An antibody Fv against an ArsR family regulator

The starting design is an antibody Fv that sits across helical surfaces and an adjoining loop of its target, an ArsR family transcriptional regulator from Micrococcaceae. All structures and binding effects described here come from computation, not experiment.

Target: MTAIFSMTPLRAEILRHLSISGGGVTSGDIGRALSVNYRTVGRHLALLEELGIVEANATEQRQGVHVRYRLNTENMKSAERALAKYLHGK

Starting design: VH: QITLKESGPTLVKPTQTLTLTCTFSGFSKSVSEMGASWIRQPPGKALEWLASILVGGGKIYNPSLKSRLTVTKDTSKNQVVLTMTNMDPVDTATYYCARTIQNGLDYWGQGTLVTVSS VL: DIQMTQSPSSLSTSVGDRVTITCRASQDIDDVLAWYQQKPGKAPKLLIYDASKLQSGVASRFSGSGSGTDFTFTISSLQPEDVATYFCQQYLDALLTFGQGTKLEIK

Predicted structure:
Amino acid sequence: MTAIFSMTPLRAEILRHLSISGGGVTSGDIGRALSVNYRTVGRHLALLEELGIVEANATEQRQGVHVRYRLNTENMKSAERALAKYLHGK
Amino acid sequence: QITLKESGPTLVKPTQTLTLTCTFSGFSKSVSEMGASWIRQPPGKALEWLASILVGGGKIYNPSLKSRLTVTKDTSKNQVVLTMTNMDPVDTATYYCARTIQNGLDYWGQGTLVTVSS
Amino acid sequence: DIQMTQSPSSLSTSVGDRVTITCRASQDIDDVLAWYQQKPGKAPKLLIYDASKLQSGVASRFSGSGSGTDFTFTISSLQPEDVATYFCQQYLDALLTFGQGTKLEIK
Repeated sequence: MTAIFSMTPLRAEILRHLSISGGGVTSGDIGRALSVNYRTVGRHLALLEELGIVEANATEQRQGVHVRYRLNTENMKSAERALAKYLHGK
Repeated sequence: QITLKESGPTLVKPTQTLTLTCTFSGFSKSVSEMGASWIRQPPGKALEWLASILVGGGKIYNPSLKSRLTVTKDTSKNQVVLTMTNMDPVDTATYYCARTIQNGLDYWGQGTLVTVSS
Repeated sequence: DIQMTQSPSSLSTSVGDRVTITCRASQDIDDVLAWYQQKPGKAPKLLIYDASKLQSGVASRFSGSGSGTDFTFTISSLQPEDVATYFCQQYLDALLTFGQGTKLEIK
């Protein structure tokens, strides 16, 4: 249900940045934009990717590749709707 | 010249609310585009992180103090503001603000000693 | 919370000596660790970030190493101006935590 993302202030900032960016960005890009270490960002992106909220341009081999992330807008909207239903007892 | 400067009362009575202001000067960016953190240090003791405010305005608090802390940005004055309620003598410390970047806390203010006593 | 434990708590040594301070994290923090210098009555100053990278304007006698849970800070040849308390700090977790500090003195 709403367990698809455990929202924290930082995770919300990452999602907002992805929504505004409009294109694929790296964990380093996000870290610089938010003043947060890229490894910290990467941990949150990995969780969001596992939940299907975020997409990466590489799924298996990542060494030596600039991994770029984007928001999955359809899945994000579905998660928002599911949360709204839960909060209203539906 | 890049500086951060803490300002506010140096003496506070128990139960009162402390408000501290950190003023950013000489940076090429506004505080609206920067992260900041508040850290305190009781005399002769270790540094304790209190709160951070992220570039986008997200706020993170030390869990042991969360109910007493509020951090905000005042972009019109290029300031970050900390409010700490219900002050107690154990809260006597030097309070620092620092700019938060992806690599840690790269600029620190000089600190302000806040004494809490009757 | 991620606890940071420094050792030793204090150290007294001679000018020109090699100084080694260690920091241990309660869980794996990759290399997301900073070292700060705090001179008496002053604010901390960032020396080392990402465990081993020298901050701009910092003397090359300062260095750091380590990854995971065990980290080392080194002064290759102690100078009189290096008398200070040194702190490690992790910033992998959004809940920032500091080591308790190592007070460095000259004999």

Residues are numbered sequentially along each chain, not by an antibody convention. In the heavy chain, CDR-H2 lays Leu54 against target Leu10 and Glu13, Val55 against target Leu34 and Ile60 against target Pro9, while the backbone of heavy Gly57 and Gly58 hydrogen-bonds to target Glu13. From CDR-H3, heavy Gln102 reaches target Arg32, Val36 and Asn37.

The light chain gathers around target Asn37 and Arg39. Light Asp50 hydrogen-bonds to the asparagine and light Tyr91 rests against it. Light Asp31 forms a salt bridge with the arginine, light Asp30 lies alongside it, and light Val32 touches both target residues. Light Leu92 covers target Arg39, Thr40 and Arg43.

The first round makes light L92F, in CDR-L3, and predicted affinity is far lower. The leucine fits against the helix bearing target Arg39, Thr40 and Arg43, with its backbone hydrogen-bonded to Thr40. With phenylalanine, the model finds no reliable placement for the antibody. The larger, rigid ring may not fit where the branched side chain does, and the starting design is kept.

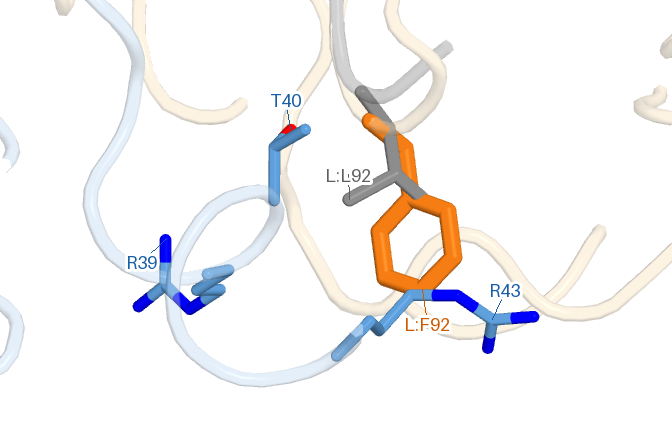
Light L92F beside target Arg39, Thr40 and Arg43, with the old side chain in gray, the new one in orange and target residues in blue. In every panel, a dashed line is a polar contact in that particular model; the discussion ignores those that don't recur across predictions.

With heavy L105M/light D30I, computed binding goes up. Neither leucine nor methionine at heavy position 105, in CDR-H3, makes lasting contact with the target. In CDR-L1, light Ile30 lies against target Arg39 as the aspartate did, offering a nonpolar surface in place of a charge. Heavy Gln102 loses its hydrogen bond to the backbone of target Arg32, and light Leu92 its packing against target Thr40. These contacts do not explain the gain, and neither mutation can be credited alone. Both carry forward in the best design so far.

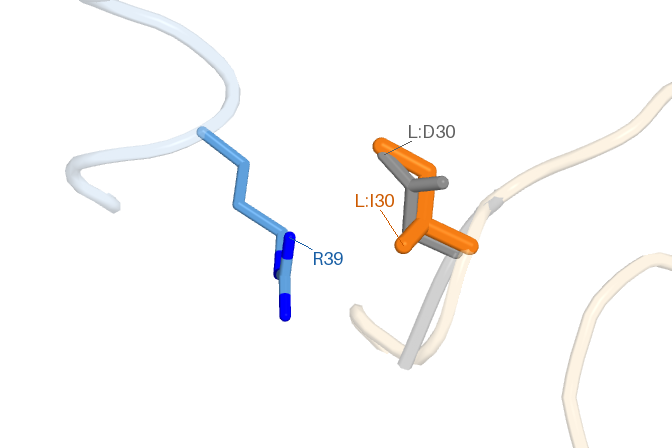
Light D30I beside target Arg39.

Light D31G, at the next position in CDR-L1, is expected to give a much weaker binder. The aspartate lies against target Arg39 and pairs with its positive charge, whereas glycine hardly reaches it. Loss of the salt bridge and its supporting contact is the likely cost, and the aspartate stays.

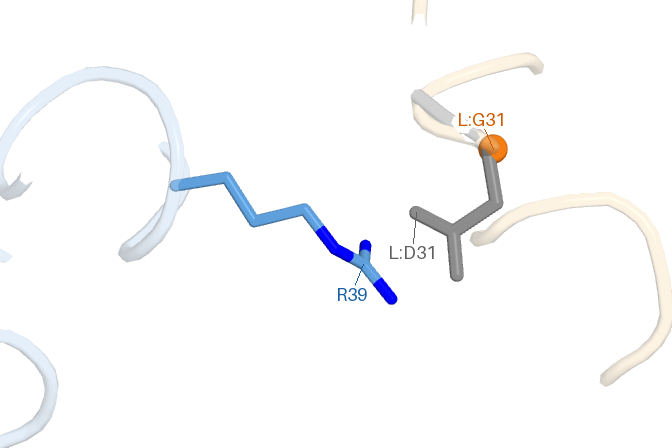
Light D31G with target Arg39.

In CDR-H2, heavy G57R sends computed binding sharply down. The arginine retains this position's backbone hydrogen bond to target Glu13, but its neighbours suffer. Heavy Gly56 loses the backbone bond it makes to Glu13 in the best design so far, and heavy Leu54 no longer rests on that glutamate. A new salt bridge between light Asp50 and target Arg39 does not compensate. The long side chain seems to disturb the seating of the loop, and it is not kept.

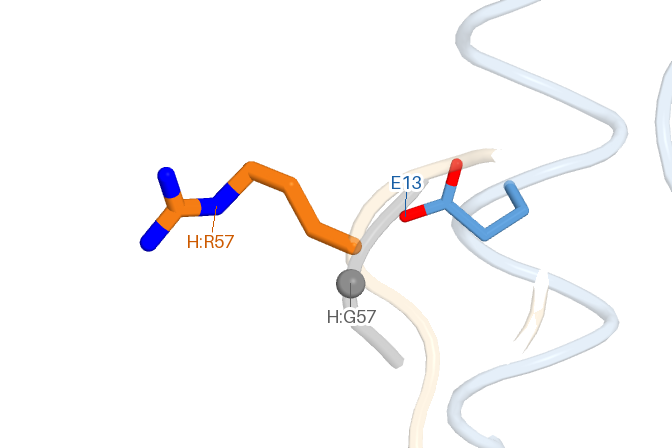
Heavy G57R with target Glu13.

Light L92F returns, now on the design carrying heavy L105M/light D30I, and the variant is far less likely to bind, by the model. Leucine here contacts target Arg39 and Arg43 and keeps its backbone bond to target Thr40, while phenylalanine again yields no dependable complex. The repeat suggests that the difficulty lies with the ring itself, and leucine remains.

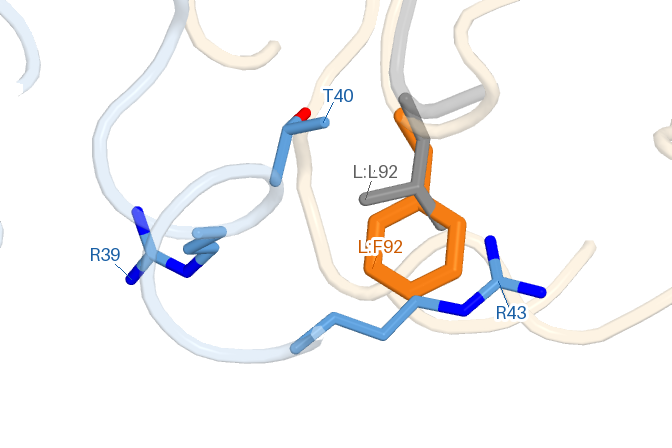
Light L92F next to target Arg39, Thr40 and Arg43.

The next round tries heavy G56H in CDR-H2, and predicted affinity is much lower. Histidine trades the glycine's backbone hydrogen bond to target Glu13 for contact with target Leu34. Heavy Gly57 and Gly58 also let go of Glu13, and heavy Leu54 leaves target Leu10. New contacts join heavy Val55 to target Ala33, heavy Thr100 to target Ser35 and light Asp50 to target Arg39, but they appear to be a poor exchange for the hold on the glutamate. Glycine is retained.

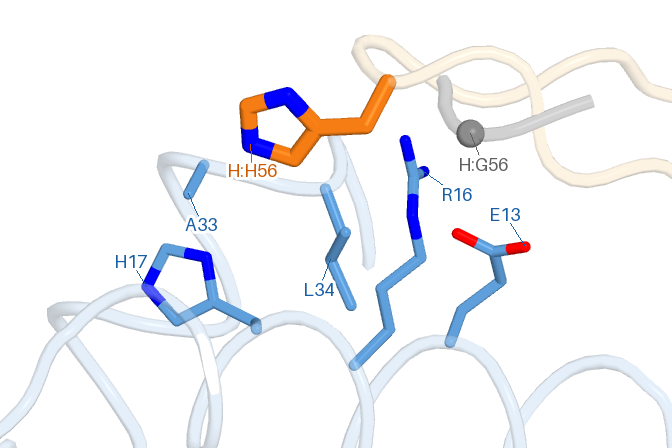
Heavy G56H among target Glu13, Arg16, His17, Ala33 and Leu34.

Heavy Q102H, in CDR-H3, leaves computed binding about the same. Both side chains rest on target Val36, and the backbone hydrogen bond to target Asn37 persists. Histidine also touches target Arg32 and Ser35, so a wider footprint need not bring a predicted gain. The best design so far keeps glutamine.

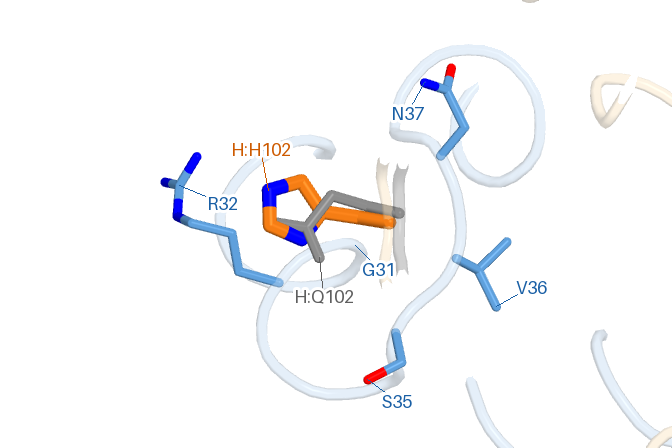
Heavy Q102H with target Gly31, Arg32, Ser35, Val36 and Asn37.

The heavy G58A variant is expected to be a weaker binder. Alanine in this CDR-H2 position touches target Pro9 and Glu13 but lacks the glycine's backbone hydrogen bond to Glu13. Heavy Leu54 exchanges its contact with that glutamate for one with target Val36, and heavy Val55 picks up target Ala33. The added nonpolar contact apparently does not repay the lost bond, and the mutation is dropped.

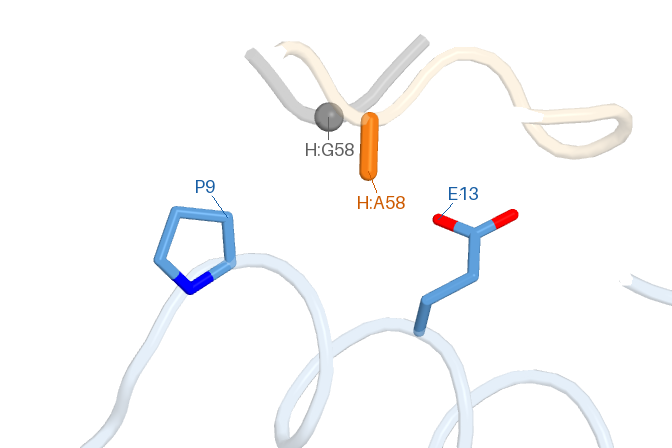
Heavy G58A beside target Pro9 and Glu13.

With heavy T100V, in CDR-H3, predicted affinity is higher. Threonine and valine both only graze target Ser35, so the contacts offer no explanation. Replacing a hydroxyl with a methyl group preserves the branched shape and might improve packing within the antibody. The valine joins the best design so far.

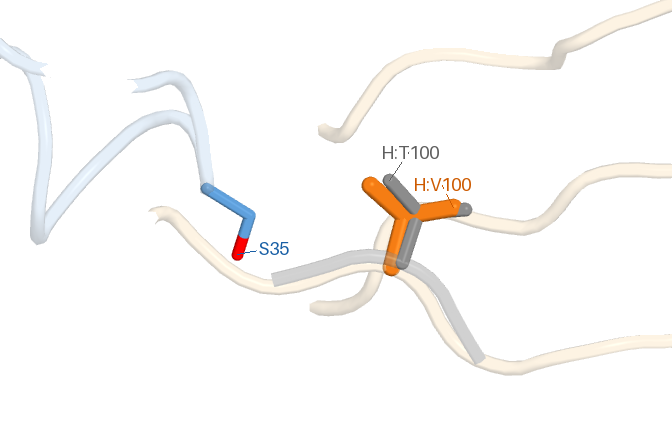
Heavy T100V near target Ser35.

Heavy G35R follows, in CDR-H1, and is expected to make a stronger binder. Glycine scarcely reaches target Ser35, whereas arginine lies against this loop residue and hydrogen-bonds to its backbone. A long side chain tipped with hydrogen-bond donors is well suited to reaching an exposed carbonyl, which plausibly accounts for the gain. The arginine is carried forward.

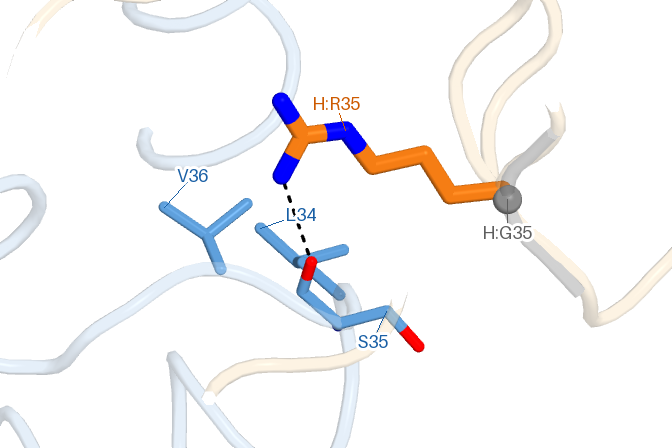
Heavy G35R with target Leu34, Ser35 and Val36.

The pair heavy G58S/light I30D leaves predicted affinity essentially unchanged. Serine touches target Pro9 and Glu13 as alanine did, but it preserves the backbone bond to Glu13 and adds a hydrogen bond through its hydroxyl. The restored light Asp30 stays against target Arg39 and forms a salt bridge with target Arg43. The two mutations may each be neutral or may offset one another, and neither is adopted.

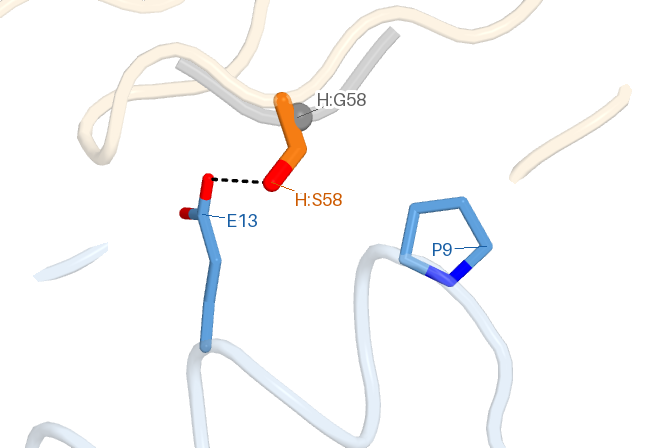
Heavy G58S beside target Pro9 and Glu13.

When light V32E is introduced in CDR-L1, computed binding goes down steeply. Valine sits against target Asn37 and Arg39. Glutamate still touches Asn37, forms salt bridges with target Arg39 and Arg43 and hydrogen-bonds to target Thr40, while light Asp50 also pairs with Arg39 and heavy Gln102 meets target Ser35. However, Asn37 loses its bond to the heavy Gln102 backbone and its contact with light Tyr91, and light Ile30 parts from Arg39. That disruption, together with the cost of burying a charge, may outweigh the new ion pairs. Valine stays.

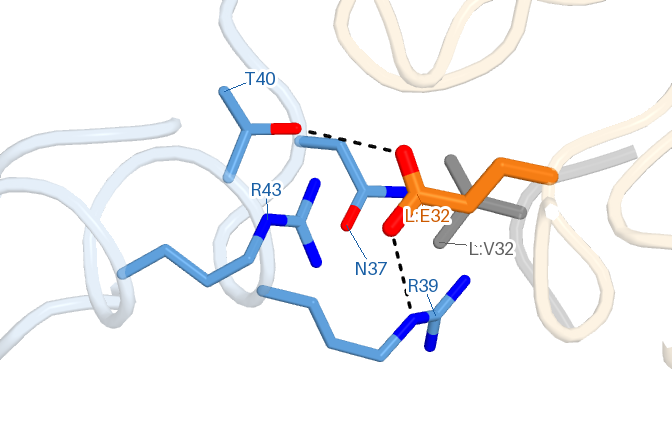
Light V32E among target Asn37, Arg39, Thr40 and Arg43.

Heavy G56T/V100H makes the design less likely to bind, by the model. In CDR-H2, threonine keeps the backbone bond to target Glu13 and adds packing and a side-chain hydrogen bond to it. In CDR-H3, histidine only brushes target Ser35, as valine does. The contacts do not account for the decline, which cannot be assigned to either mutation, and both are set aside.

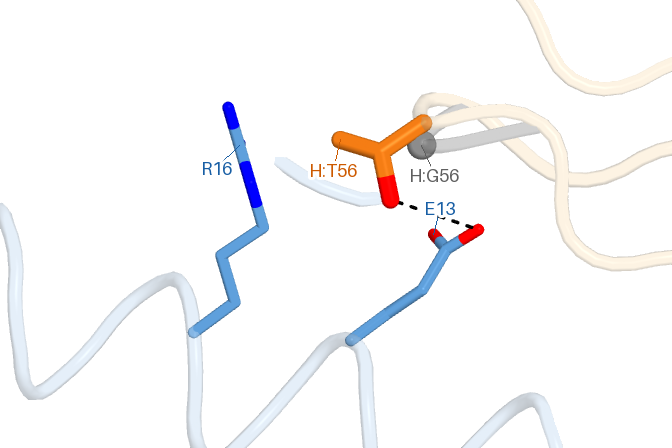
Heavy G56T with target Glu13 and Arg16.

For light D50T, in CDR-L2, predicted affinity is about the same. The aspartate hydrogen-bonds to target Asn37, while threonine has no persistent contact with the target. This bond seems to contribute little on balance, perhaps because water can replace it. The best design so far is unchanged.

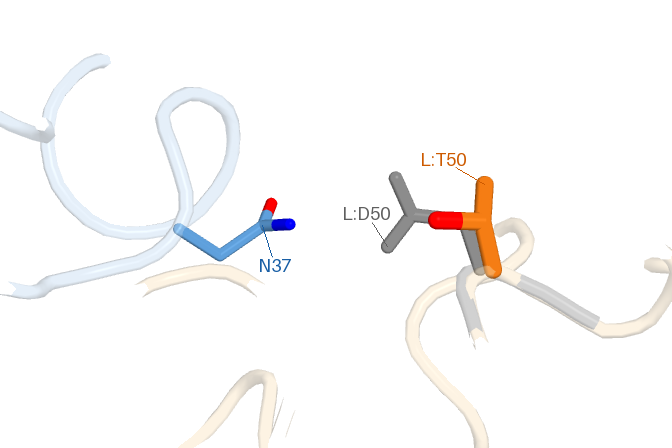
Light D50T near target Asn37.

Heavy I101V shortens a CDR-H3 side chain by one carbon, and computed binding holds roughly level. Either residue makes only glancing contact with target Ser35, so there is probably little at the interface to lose. Isoleucine is retained.

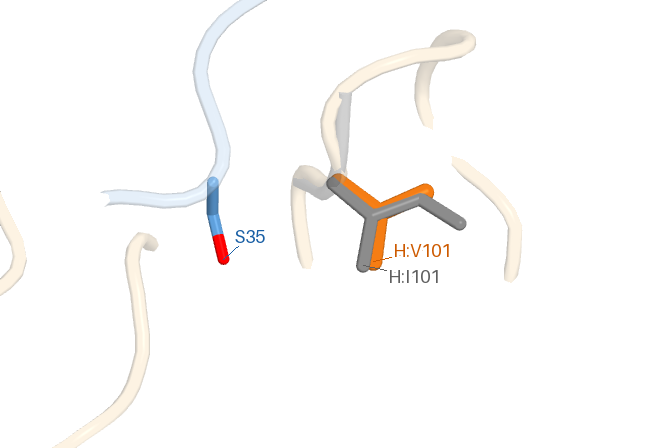
Heavy I101V near target Ser35.

The combination heavy L54G/I101V is expected to be a far weaker binder. Heavy Leu54, in CDR-H2, spans target Pro9, Leu10 and Glu13 in the best design so far, and the variant cannot be placed on the target with confidence. Because heavy I101V alone makes little difference, the likely cause is removal of the leucine, which would leave a largely nonpolar patch uncovered. Neither mutation is kept.

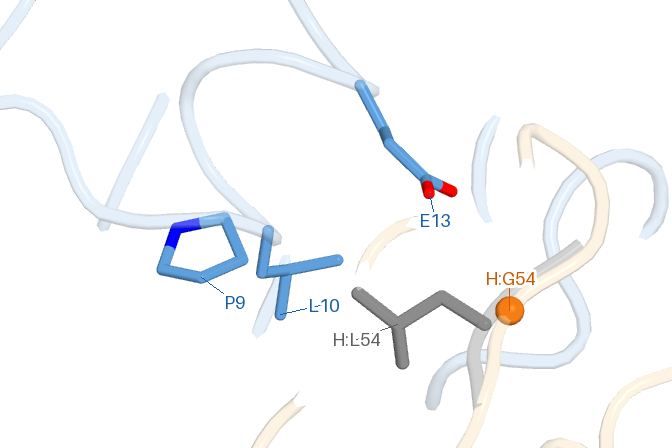
Heavy L54G, with the variant laid onto the earlier design's pose, beside target Pro9, Leu10 and Glu13.

At the same position, heavy L54K gives much lower predicted affinity. The leucine's contacts with target Pro9, Leu10 and Glu13 give way to an uncertain arrangement of the complex. Lysine could in principle pair with the glutamate, but this result and the glycine variant together suggest a need for nonpolar bulk. Leucine stays in place.

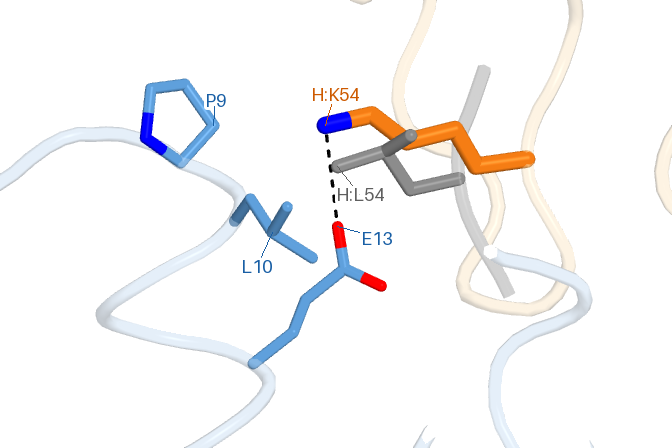
Heavy L54K with target Pro9, Leu10 and Glu13.

With heavy R35D, in CDR-H1, the model finds the design far less likely to bind. Arginine reaches the backbone of target Ser35, whereas the aspartate variant settles into no convincing pose. Aspartate is short, negatively charged and unable to donate a side-chain hydrogen bond to a carbonyl, which fits the inference that reach and donor groups matter here. Arginine is retained.

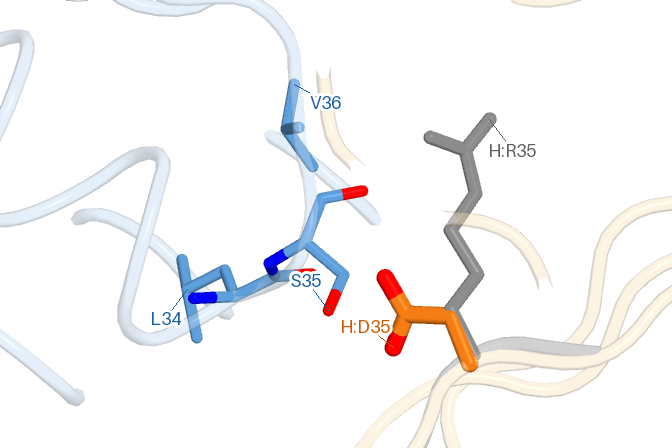
Heavy R35D, with the variant laid onto the earlier design's pose, beside target Leu34, Ser35 and Val36.

The best design overall carries heavy G35R/T100V/L105M and light D30I. It is expected to be a much stronger binder than the starting design, and its interface is modelled with confidence.

Final design: VH: QITLKESGPTLVKPTQTLTLTCTFSGFSKSVSEMRASWIRQPPGKALEWLASILVGGGKIYNPSLKSRLTVTKDTSKNQVVLTMTNMDPVDTATYYCARVIQNGMDYWGQGTLVTVSS VL: DIQMTQSPSSLSTSVGDRVTITCRASQDIIDVLAWYQQKPGKAPKLLIYDASKLQSGVASRFSGSGSGTDFTFTISSLQPEDVATYFCQQYLDALLTFGQGTKLEIK

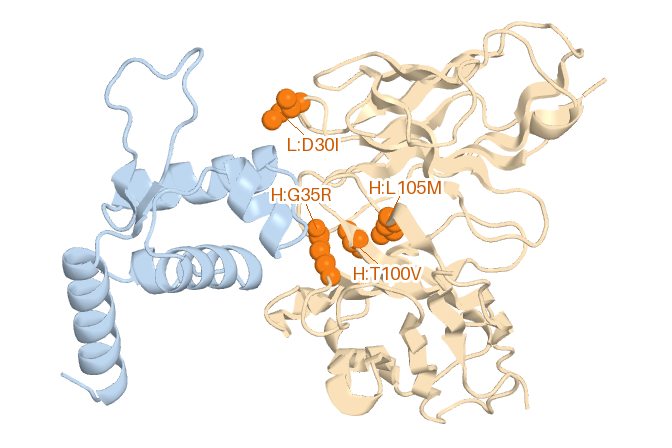
The whole final complex, with the target in pale blue, the binder in pale orange and the side chains that differ from the start as orange spheres.

The predictions favor a binder that holds three parts of this target. At the helix bearing target Pro9, Leu10 and Glu13, they favor leucine at heavy position 54 and a loop whose backbone can hydrogen-bond to the glutamate, as heavy Gly56, Gly57 and Gly58 do. At the target loop from Ser35 to Asn37, they favor a long hydrogen-bond donor, arginine, at heavy position 35, along with a backbone bond from heavy position 102, where glutamine or histidine serves. Around target Arg39, they favor an acidic light Asp31 and aliphatic side chains at light positions 32 and 92. Valine is preferred to threonine at heavy position 100, while heavy Met105 and light Ile30 are supported only as a pair.

The changes to avoid, by the same predictions, are bulky side chains at heavy positions 56 and 57, alanine at heavy 58, glycine or lysine at heavy 54, aspartate at heavy 35, loss of the acid at light 31, glutamate at light 32 and phenylalanine at light 92. Added salt bridges and packing are not expected to help when they displace the backbone hydrogen bonds to target Glu13 and Asn37.